Substitutions in an antibody Fv against a helix-turn-helix regulator

The target was a helix-turn-helix transcriptional regulator from Enterobacteriaceae.

Target sequence: MNNKKETCYIKAHIERHDITVHVWISASLTEAECSVLELLLKGYNITQISKSRFRSIKTVSFQKYKIYKKLGIHNDITFWVDISLSPYVRIKFSGKDSTFKKCILPCPNYISMQ

Starting Fv, numbered sequentially along each chain: VH: QVQLQESGPGLVKPSETLSLTCTVSGFSDSKENSHWVRQAPGKGLEWLGVIRDYGETKYNTPFTSRLTISVDTSKNQFSLKLSSVTAADTAVYYCARVEGPVIGHWGQGTLVTVSS VL: EIVLTQSPDFQSVTPKEKVTITCRASQSVSNDLHWYQQKPDQSPKLLIKHASTLLSGIPSRFSGSGSGTDFTLTINSLEAEDAATYYCQQDYQWPFTFGQGTKLEIK

Predicted structure:
Amino acid sequence: MNNKKETCYIKAHIERHDITVHVWISASLTEAECSVLELLLKGYNITQISKSRFRSIKTVSFQKYKIYKKLGIHNDITFWVDISLSPYVRIKFSGKDSTFKKCILPCPNYISMQ
Amino acid sequence: QVQLQESGPGLVKPSETLSLTCTVSGFSDSKENSHWVRQAPGKGLEWLGVIRDYGETKYNTPFTSRLTISVDTSKNQFSLKLSSVTAADTAVYYCARVEGPVIGHWGQGTLVTVSS
Amino acid sequence: EIVLTQSPDFQSVTPKEKVTITCRASQSVSNDLHWYQQKPDQSPKLLIKHASTLLSGIPSRFSGSGSGTDFTLTINSLEAEDAATYYCQQDYQWPFTFGQGTKLEIK
Repeated sequence: MNNKKETCYIKAHIERHDITVHVWISASLTEAECSVLELLLKGYNITQISKSRFRSIKTVSFQKYKIYKKLGIHNDITFWVDISLSPYVRIKFSGKDSTFKKCILPCPNYISMQ
Repeated sequence: QVQLQESGPGLVKPSETLSLTCTVSGFSDSKENSHWVRQAPGKGLEWLGVIRDYGETKYNTPFTSRLTISVDTSKNQFSLKLSSVTAADTAVYYCARVEGPVIGHWGQGTLVTVSS
Repeated sequence: EIVLTQSPDFQSVTPKEKVTITCRASQSVSNDLHWYQQKPDQSPKLLIKHASTLLSGIPSRFSGSGSGTDFTLTINSLEAEDAATYYCQQDYQWPFTFGQGTKLEIK
């Protein structure tokens, strides 16, 4: 696989909501930027990404800046709105079918969090 | 969900190399870091080291000369080798994965006894 | 390396009582302090992450507090099934370390 392809696919499980997010990106993200974006989608902050990737906070902060610029994301507060509306990004959520029998607690259709 | 299973010999002779493999199955995110932790009988948990998806590692200080953690992405496995073992290395060995940066998925553990 | 010291090492407690376990770090770990429960012959189980965030499926009788160097795990009304060894763990800096453990037994 070419690491510099314009298309990047991310599949990430969001444990807190028991849901999977699928992201297809047509912008030219590097392999490192794609990996950082995957962690951002999972809700990692810069310190957590730094630990996870064995890279300095400075390096991760710069990679995040590059991702945000390439995808049209203004800041952390607007992250989900901006990425969802980005012309370079297609997003799909997939969760488990919601039935009362299968869930002791409210099921993954906790849509109020999306 | 993610499941982890340790495998390898339960008995290792002193001075030899302890070798374990952790097989990761179920829905998996290959970008999450993988850890080894051990627990001597009746003792507490001891973090050994971590490997990330490109093979970079961090080891706990006492083990830097004897410990090797590796990954085989084609088999969805990561492994531990601990050289020059003694009776002090007798322990239950756990493989573990993070969810977020926090260790949250653990294997069942496998007892390795170092004995003549 | 960051040393985590738990207190007490052992406690025998009556059901329905409140239990408090402390963890003290040798230097600040911010809120990068996590609590695990380990029942006999079982793998550790993550209870609380980042000092105070309760994991899904963990009973609400468990809670955590603290930041920096002093942290507390509280079980508000002890159940018999809570008999286990409890560990704090920091991932603030390498190497990651665990506390020595606190064993709870039921009277």

All structures and binding effects were computed with a model, not measured.

Step 1 combined heavy-chain R52N and E99S. R52 had lain against target R53 and F54 and hydrogen-bonded to the R53 backbone, with its positive charge close to target R53 and R55. E99 had rested against another acid, target E15. The pair boosted predicted affinity and became the working design. N52 kept the F54 contact, S99 and heavy-chain H105 hydrogen-bonded to E15, and heavy-chain Y54 gained a hydrogen bond and packing with R53. Relief of charge repulsion probably helped, though neither substitution was tested alone.

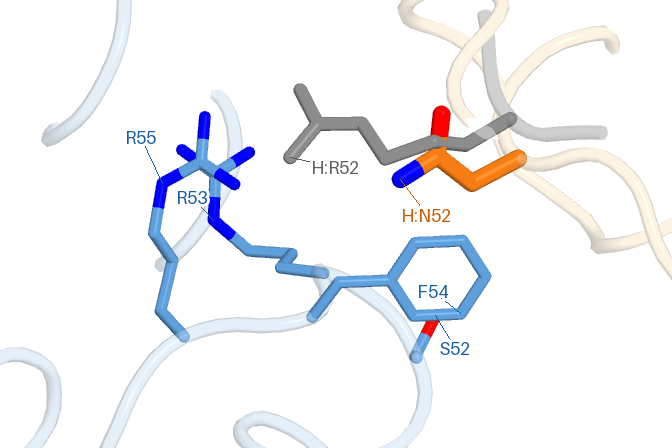
Heavy-chain R52N beside target S52, R53, F54 and R55, with the old side chain gray, the new one orange and target residues blue. In every panel, a dashed line is a polar contact in that particular model; the text goes by what most predictions agree on, which may be fewer bonds.

Step 2 tested heavy-chain P101Y in CDR-H3, where the proline had sat against target Y44 and Q48. For this variant, predicted affinity declined, and P101 stayed. The tyrosine reached the backbone of target K42 and G43 with hydrogen bonds, but heavy-chain G100 lost its backbone hydrogen bond to Y44. The rigid proline may have held the loop in the shape that bond needed.

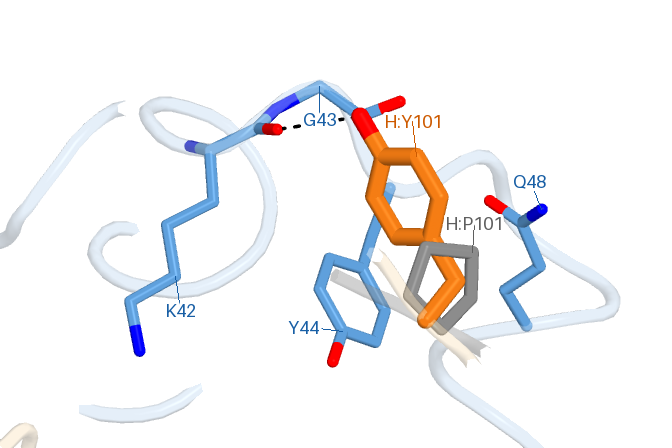
Heavy-chain P101Y with target K42, G43, Y44 and Q48.

Step 3 paired heavy-chain D29Y and S99R. D29 had formed a salt bridge with target K42 while close to the like-charged target E38, and S99 had hydrogen-bonded to target E15. This binder was predicted to be a comparable hit to the working design and was not adopted. Y29 only grazed target K11 and E38, while R99 formed a salt bridge with E15. The new ion pair may have offset the lost one.

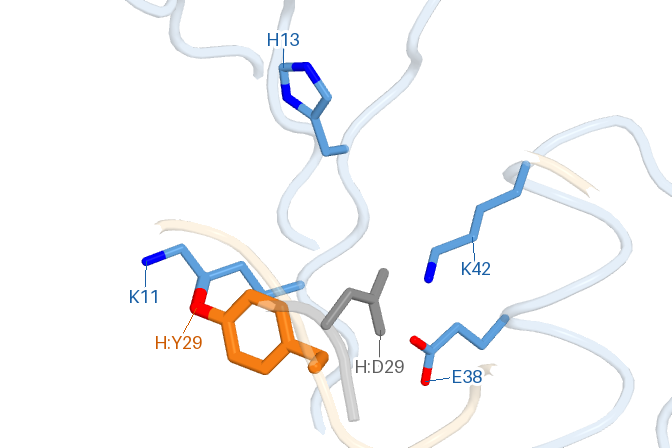
Heavy-chain D29Y with target K11, H13, E38 and K42.

Step 4 introduced heavy-chain N52W and E56I in CDR-H2. Both old residues had touched target F54, and E56 had also formed a salt bridge with target R55. The substitutions severely compromised predicted affinity and were dropped. The variant could not be placed reliably on the target, so its contacts were unknown. Crowding near F54 and loss of the salt bridge were plausible causes.

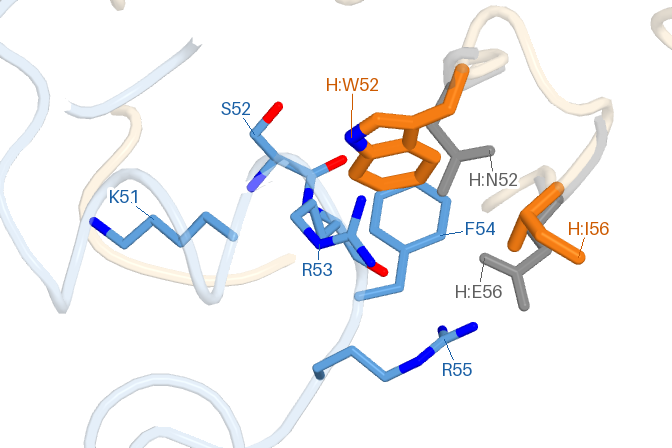
Heavy-chain N52W and E56I laid onto the earlier design's pose, with target K51, S52, R53, F54 and R55.

Step 5 made light-chain W94Y in CDR-L3, where the tryptophan had leaned on target F54. For the W94Y variant, computed affinity improved, and it became the working design. Y94 still met F54, and it also lay against target K51 and hydrogen-bonded to its backbone. Tyrosine probably suited the site because it kept an aromatic surface while offering a hydroxyl to the target's main chain.

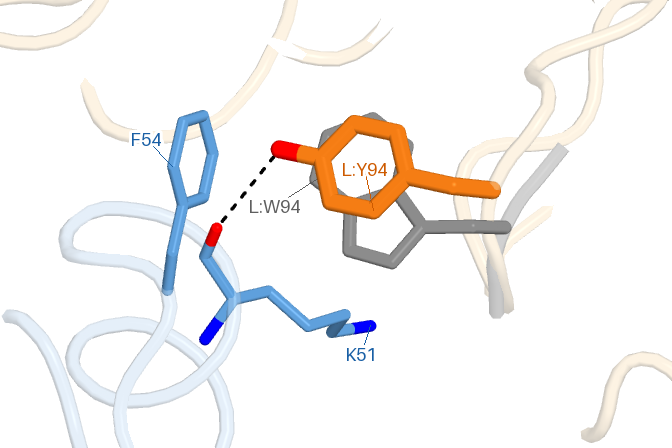
Light-chain W94Y with target K51 and F54.

Step 6 tested heavy-chain Y54E. The tyrosine had rested on target R53 and hydrogen-bonded to it. The binder with Y54E was a weaker predicted hit than the working design and was set aside. It took a different pose, with E54 against target S56. An acid may have been unwelcome at a position that had contacted target E31 in the starting design, but the changed pose left the cause uncertain.

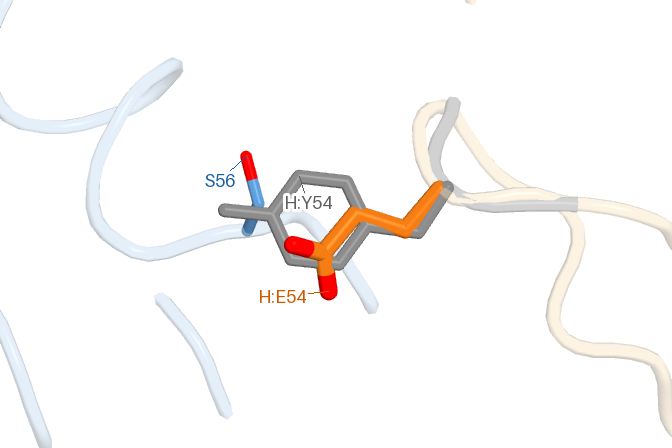
Heavy-chain Y54E with target S56, the old binder laid onto the new pose.

Step 7 made light-chain H50S in CDR-L2, where the histidine had only brushed target Q48. The substitution spared predicted affinity, and the working design kept H50. S50 made no lasting contact with the target. The position appeared peripheral, with little to lose from a smaller side chain.

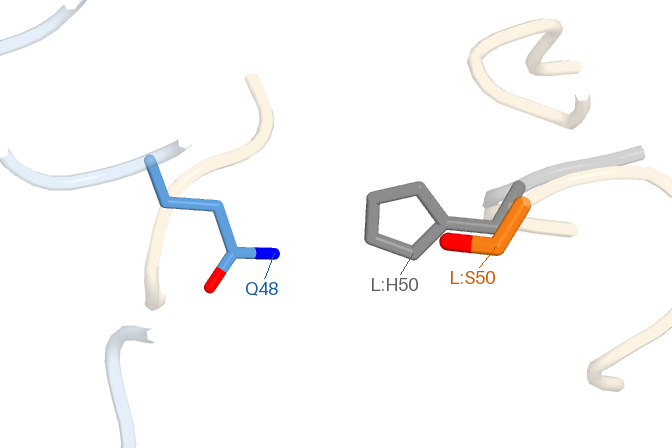
Light-chain H50S with target Q48.

Step 8 combined heavy-chain Y54K and G55E. Y54 had held target R53 through packing and a hydrogen bond, while G55 had no consistent target partner. For this variant, modelled affinity improved, and both substitutions entered the working design. K54 lightly touched target E31 and R53, E55 found no steady partner, and heavy-chain E32 gained packing against target Y44. These contacts did not clearly explain the gain. Lysine may have suited the neighbourhood of E31 better than the glutamate of step 6, but its effect could not be separated from that of G55E.

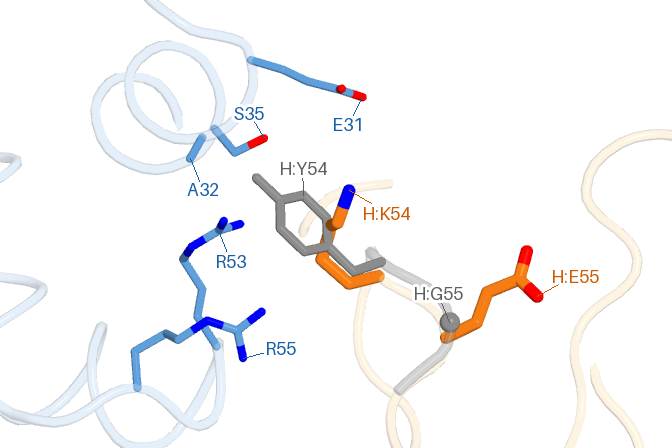
Heavy-chain Y54K and G55E with target E31, A32, S35, R53 and R55.

Step 9 paired light-chain Y92D and Y94F. Y92 had scarcely reached target K51, whereas Y94 had contacted target K51 and F54 and hydrogen-bonded to the K51 backbone. This binder was predicted to be a weaker hit than the working design and was not kept. D92 gained a salt bridge and a backbone hydrogen bond with K51, while F94 retained only the F54 contact. Losing the hydroxyl at position 94 may have outweighed whatever the aspartate added.

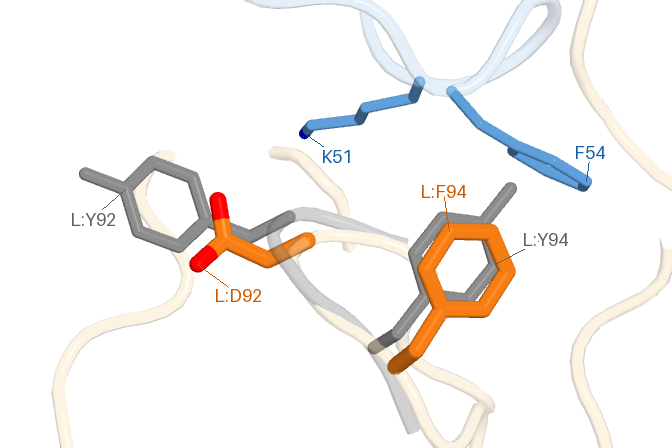
Light-chain Y92D and Y94F with target K51 and F54.

Step 10 introduced heavy-chain D53H and K58Q. D53 had formed a salt bridge with target R53, and K58 had lain along target F54. The pair compromised predicted affinity and was dropped. H53 hydrogen-bonded to target S35 instead, and Q58 stayed on F54. Heavy-chain K31 gained a salt bridge with target E38, and heavy-chain N33 a hydrogen bond to target S52. The lost pairing with R53 was a possible cause, though K58Q could also have contributed.

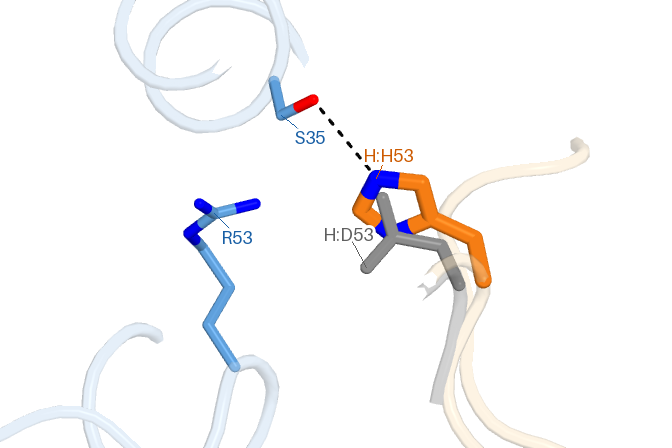
Heavy-chain D53H with target S35 and R53.

Step 11 tested heavy-chain K58I alone, again replacing the lysine that lay along target F54. For the K58I variant, expected affinity declined, so K58 stayed. Isoleucine also touched F54, and the contacts did not explain the difference. A more hydrophobic side chain was evidently no guarantee of a better fit beside an aromatic ring.

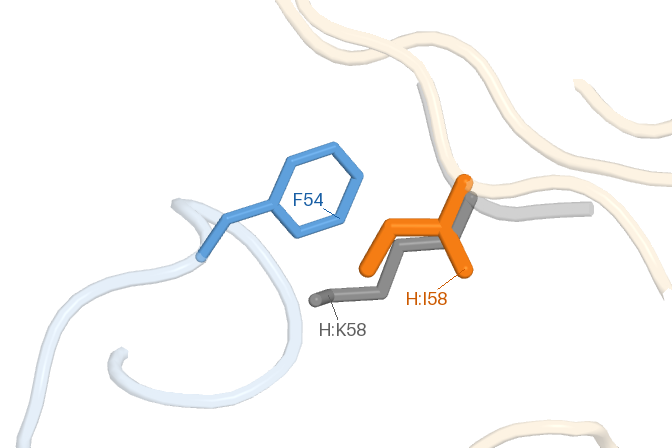
Heavy-chain K58I with target F54.

Step 12 made heavy-chain V50M, at another residue that had bordered target F54. The binder with V50M was a weaker predicted hit than the working design and was discarded. M50 still contacted F54, heavy-chain N52 gained a hydrogen bond to the target S52 backbone, and heavy-chain K54 came close to the like-charged target R55. The longer side chain may have nudged CDR-H2 into a less favorable position.

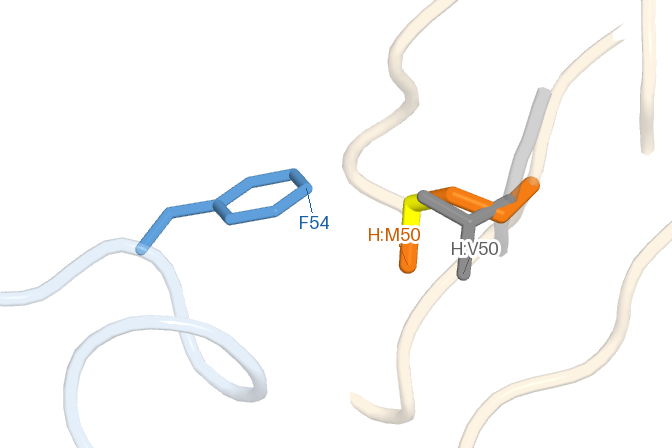
Heavy-chain V50M with target F54.

Step 13 combined heavy-chain N52Y and D53W. In the working design, N52 touched target F54 and hydrogen-bonded to the backbone of target R53, whose side chain paired with D53. The substitutions greatly compromised modelled affinity and were not kept. The pose shifted: Y52 hydrogen-bonded to target E6, both new rings met target Y9, and heavy-chain E32 lost its packing on target Y44. The rings were probably too bulky for the site that the short polar residues had occupied.

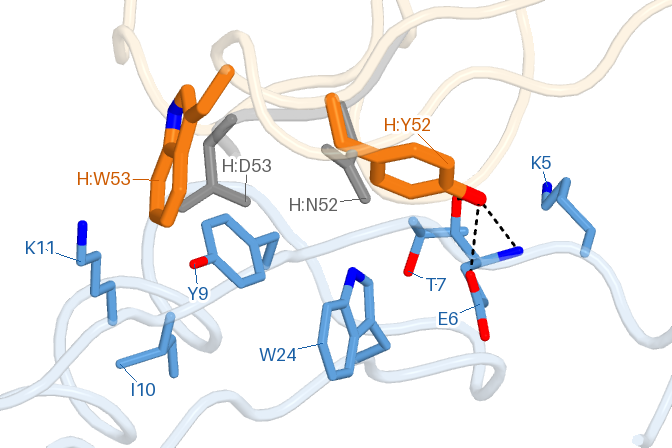
Heavy-chain N52Y and D53W with target E6, Y9 and nearby residues, the old binder laid onto the new pose.

Step 14 paired heavy-chain N52S with light-chain Y94I. Both old residues had contacted target F54 and hydrogen-bonded to the target backbone, N52 at R53 and Y94 at K51. For this variant, predicted affinity declined sharply, and the working design stood. S52 and I94 hardly reached F54, and neither kept its hydrogen bond. Among other losses, heavy-chain D53 gave up its salt bridge with R53, although heavy-chain K31 gained one with target E38. Shrinking both side chains probably left F54 poorly enclosed.

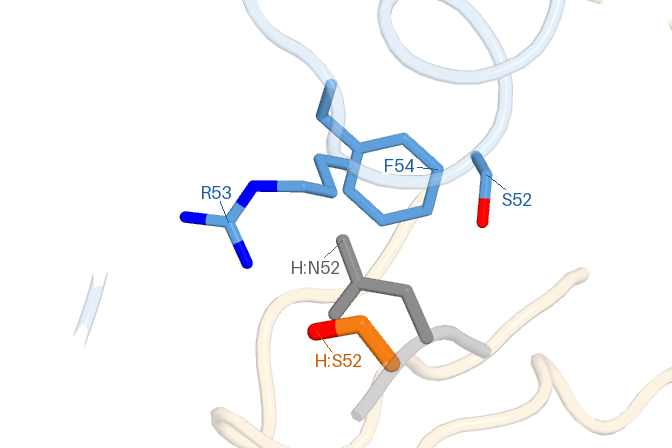
Heavy-chain N52S with target S52, R53 and F54.

Step 15 introduced heavy-chain G100I and light-chain Y94E. The G100 backbone had hydrogen-bonded to target Y44, and Y94 had engaged target K51 and F54. This binder was predicted to be a far weaker hit than the working design and was dropped. I100 lost the Y44 bond and merely grazed target E15, while E94 made only faint contact with K51 and F54. A branched residue may have distorted CDR-H3, and a carboxylate was probably a poor replacement for a ring beside F54.

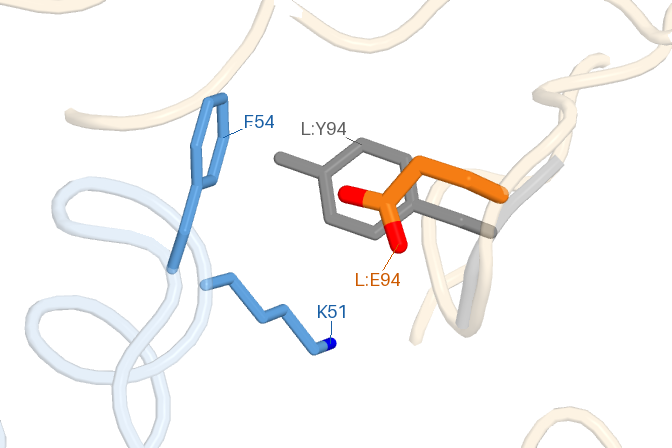
Light-chain Y94E with target K51 and F54.

Step 16 combined heavy-chain E32D and G100M. E32, though near the acidic target E15, had packed against target K42 and Y44, forming a salt bridge with the former and a hydrogen bond with the latter. G100 had bonded to Y44 through its backbone. The pair compromised computed affinity and was not adopted. D32 kept only the salt bridge, and M100 lay on K42. Neither engaged Y44, perhaps because aspartate was too short and methionine altered the loop.

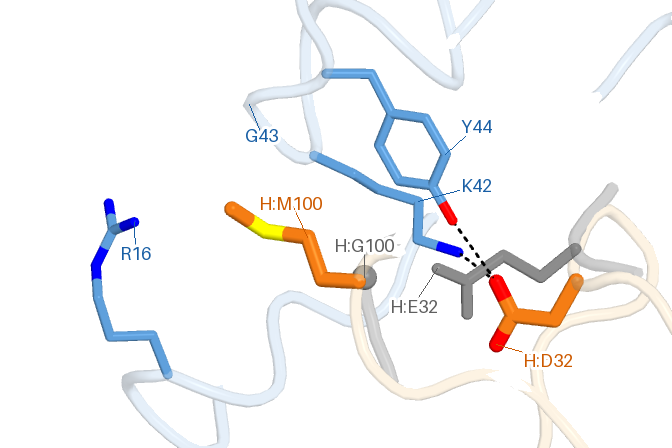
Heavy-chain E32D and G100M with target R16, K42, G43 and Y44.

Step 17 tested light-chain Y94F alone. The tyrosine had touched target K51 and F54 and hydrogen-bonded to the K51 backbone. For the Y94F variant, predicted affinity declined, and Y94 stayed. F94 kept F54 but lost K51. Heavy-chain E32 also lost its packing on target Y44, while heavy-chain N33 gained a hydrogen bond to target S52. Since only the hydroxyl had been removed, the result pointed to its importance and suggested that Y94F could account for the decline in step 9.

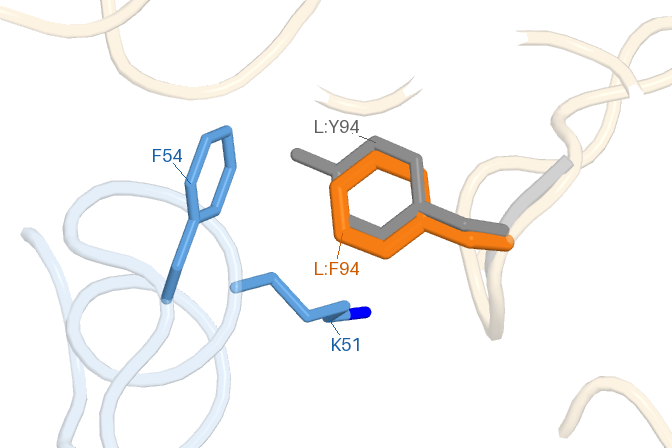
Light-chain Y94F with target K51 and F54.

Step 18 paired heavy-chain K58F with light-chain Y94V. Both old residues had flanked target F54, and Y94 had also held target K51. This binder was a far weaker predicted hit than the working design and was discarded. No dependable pose emerged, so no new contacts could be assigned. Valine's lack of a ring and a hydroxyl probably mattered, but the share due to K58F was unknown.

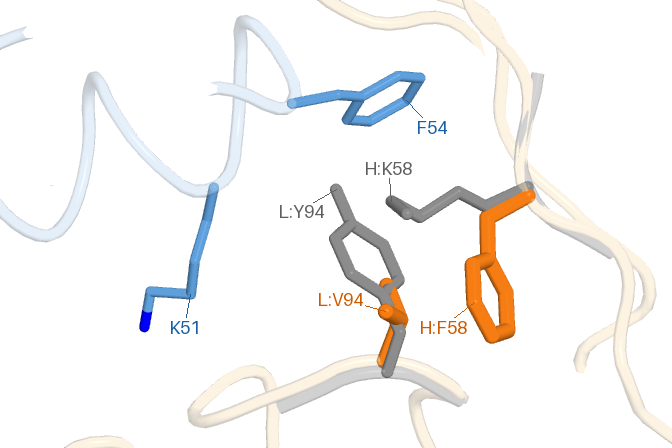
Heavy-chain K58F and light-chain Y94V laid onto the earlier design's pose, with target K51 and F54.

The best design overall was the working design from step 8, carrying heavy-chain R52N, Y54K, G55E and E99S and light-chain W94Y. It was predicted to bind far better than the starting Fv, and its interface was modelled with confidence.

Final Fv: VH: QVQLQESGPGLVKPSETLSLTCTVSGFSDSKENSHWVRQAPGKGLEWLGVINDKEETKYNTPFTSRLTISVDTSKNQFSLKLSSVTAADTAVYYCARVSGPVIGHWGQGTLVTVSS VL: EIVLTQSPDFQSVTPKEKVTITCRASQSVSNDLHWYQQKPDQSPKLLIKHASTLLSGIPSRFSGSGSGTDFTLTINSLEAEDAATYYCQQDYQYPFTFGQGTKLEIK

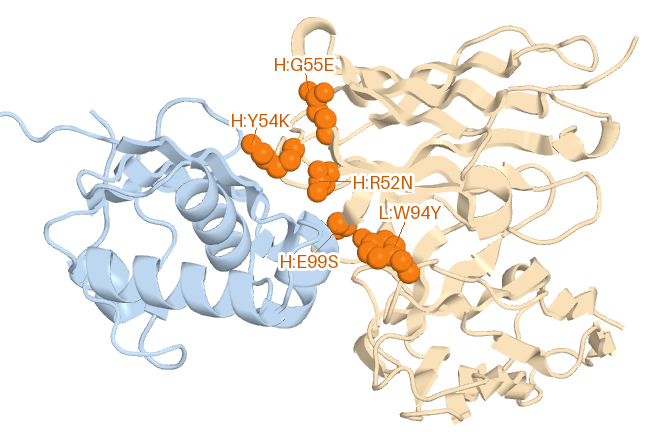
The whole final complex, with the target pale blue, the binder pale orange and the side chains that differ from the start as orange spheres.

Against this target, the predictions favored a binder that enclosed target F54 and hydrogen-bonded to the backbone just before it. The clearest preference was tyrosine at light-chain 94, with a ring for F54 and a hydroxyl for the target K51 backbone. Heavy-chain V50, N52, E56 and K58 completed the enclosure, with compact valine preferred to methionine at 50, lysine preferred to isoleucine at 58, and a modest neutral amide at 52. Acidic residues met the surrounding positive charges: light-chain D32 with target K51, heavy-chain D53 with target R53, and heavy-chain E56 with target R55.

Around target K42 and Y44, the predictions favored keeping the long acidic side chain of heavy-chain E32 and the heavy-chain G100 and P101 pair. Facing target E15, designs with serine or arginine at heavy-chain 99 fared better than the starting one with glutamate, though always alongside other substitutions. Heavy-chain K54 and E55 were supported only as a pair. The predictions disfavored glutamate at heavy-chain 54, loss of the light-chain 94 hydroxyl, and variants that put large rings at heavy-chain 52 and 53 or extra bulk at heavy-chain 100 and 101, even when new hydrogen bonds or salt bridges appeared.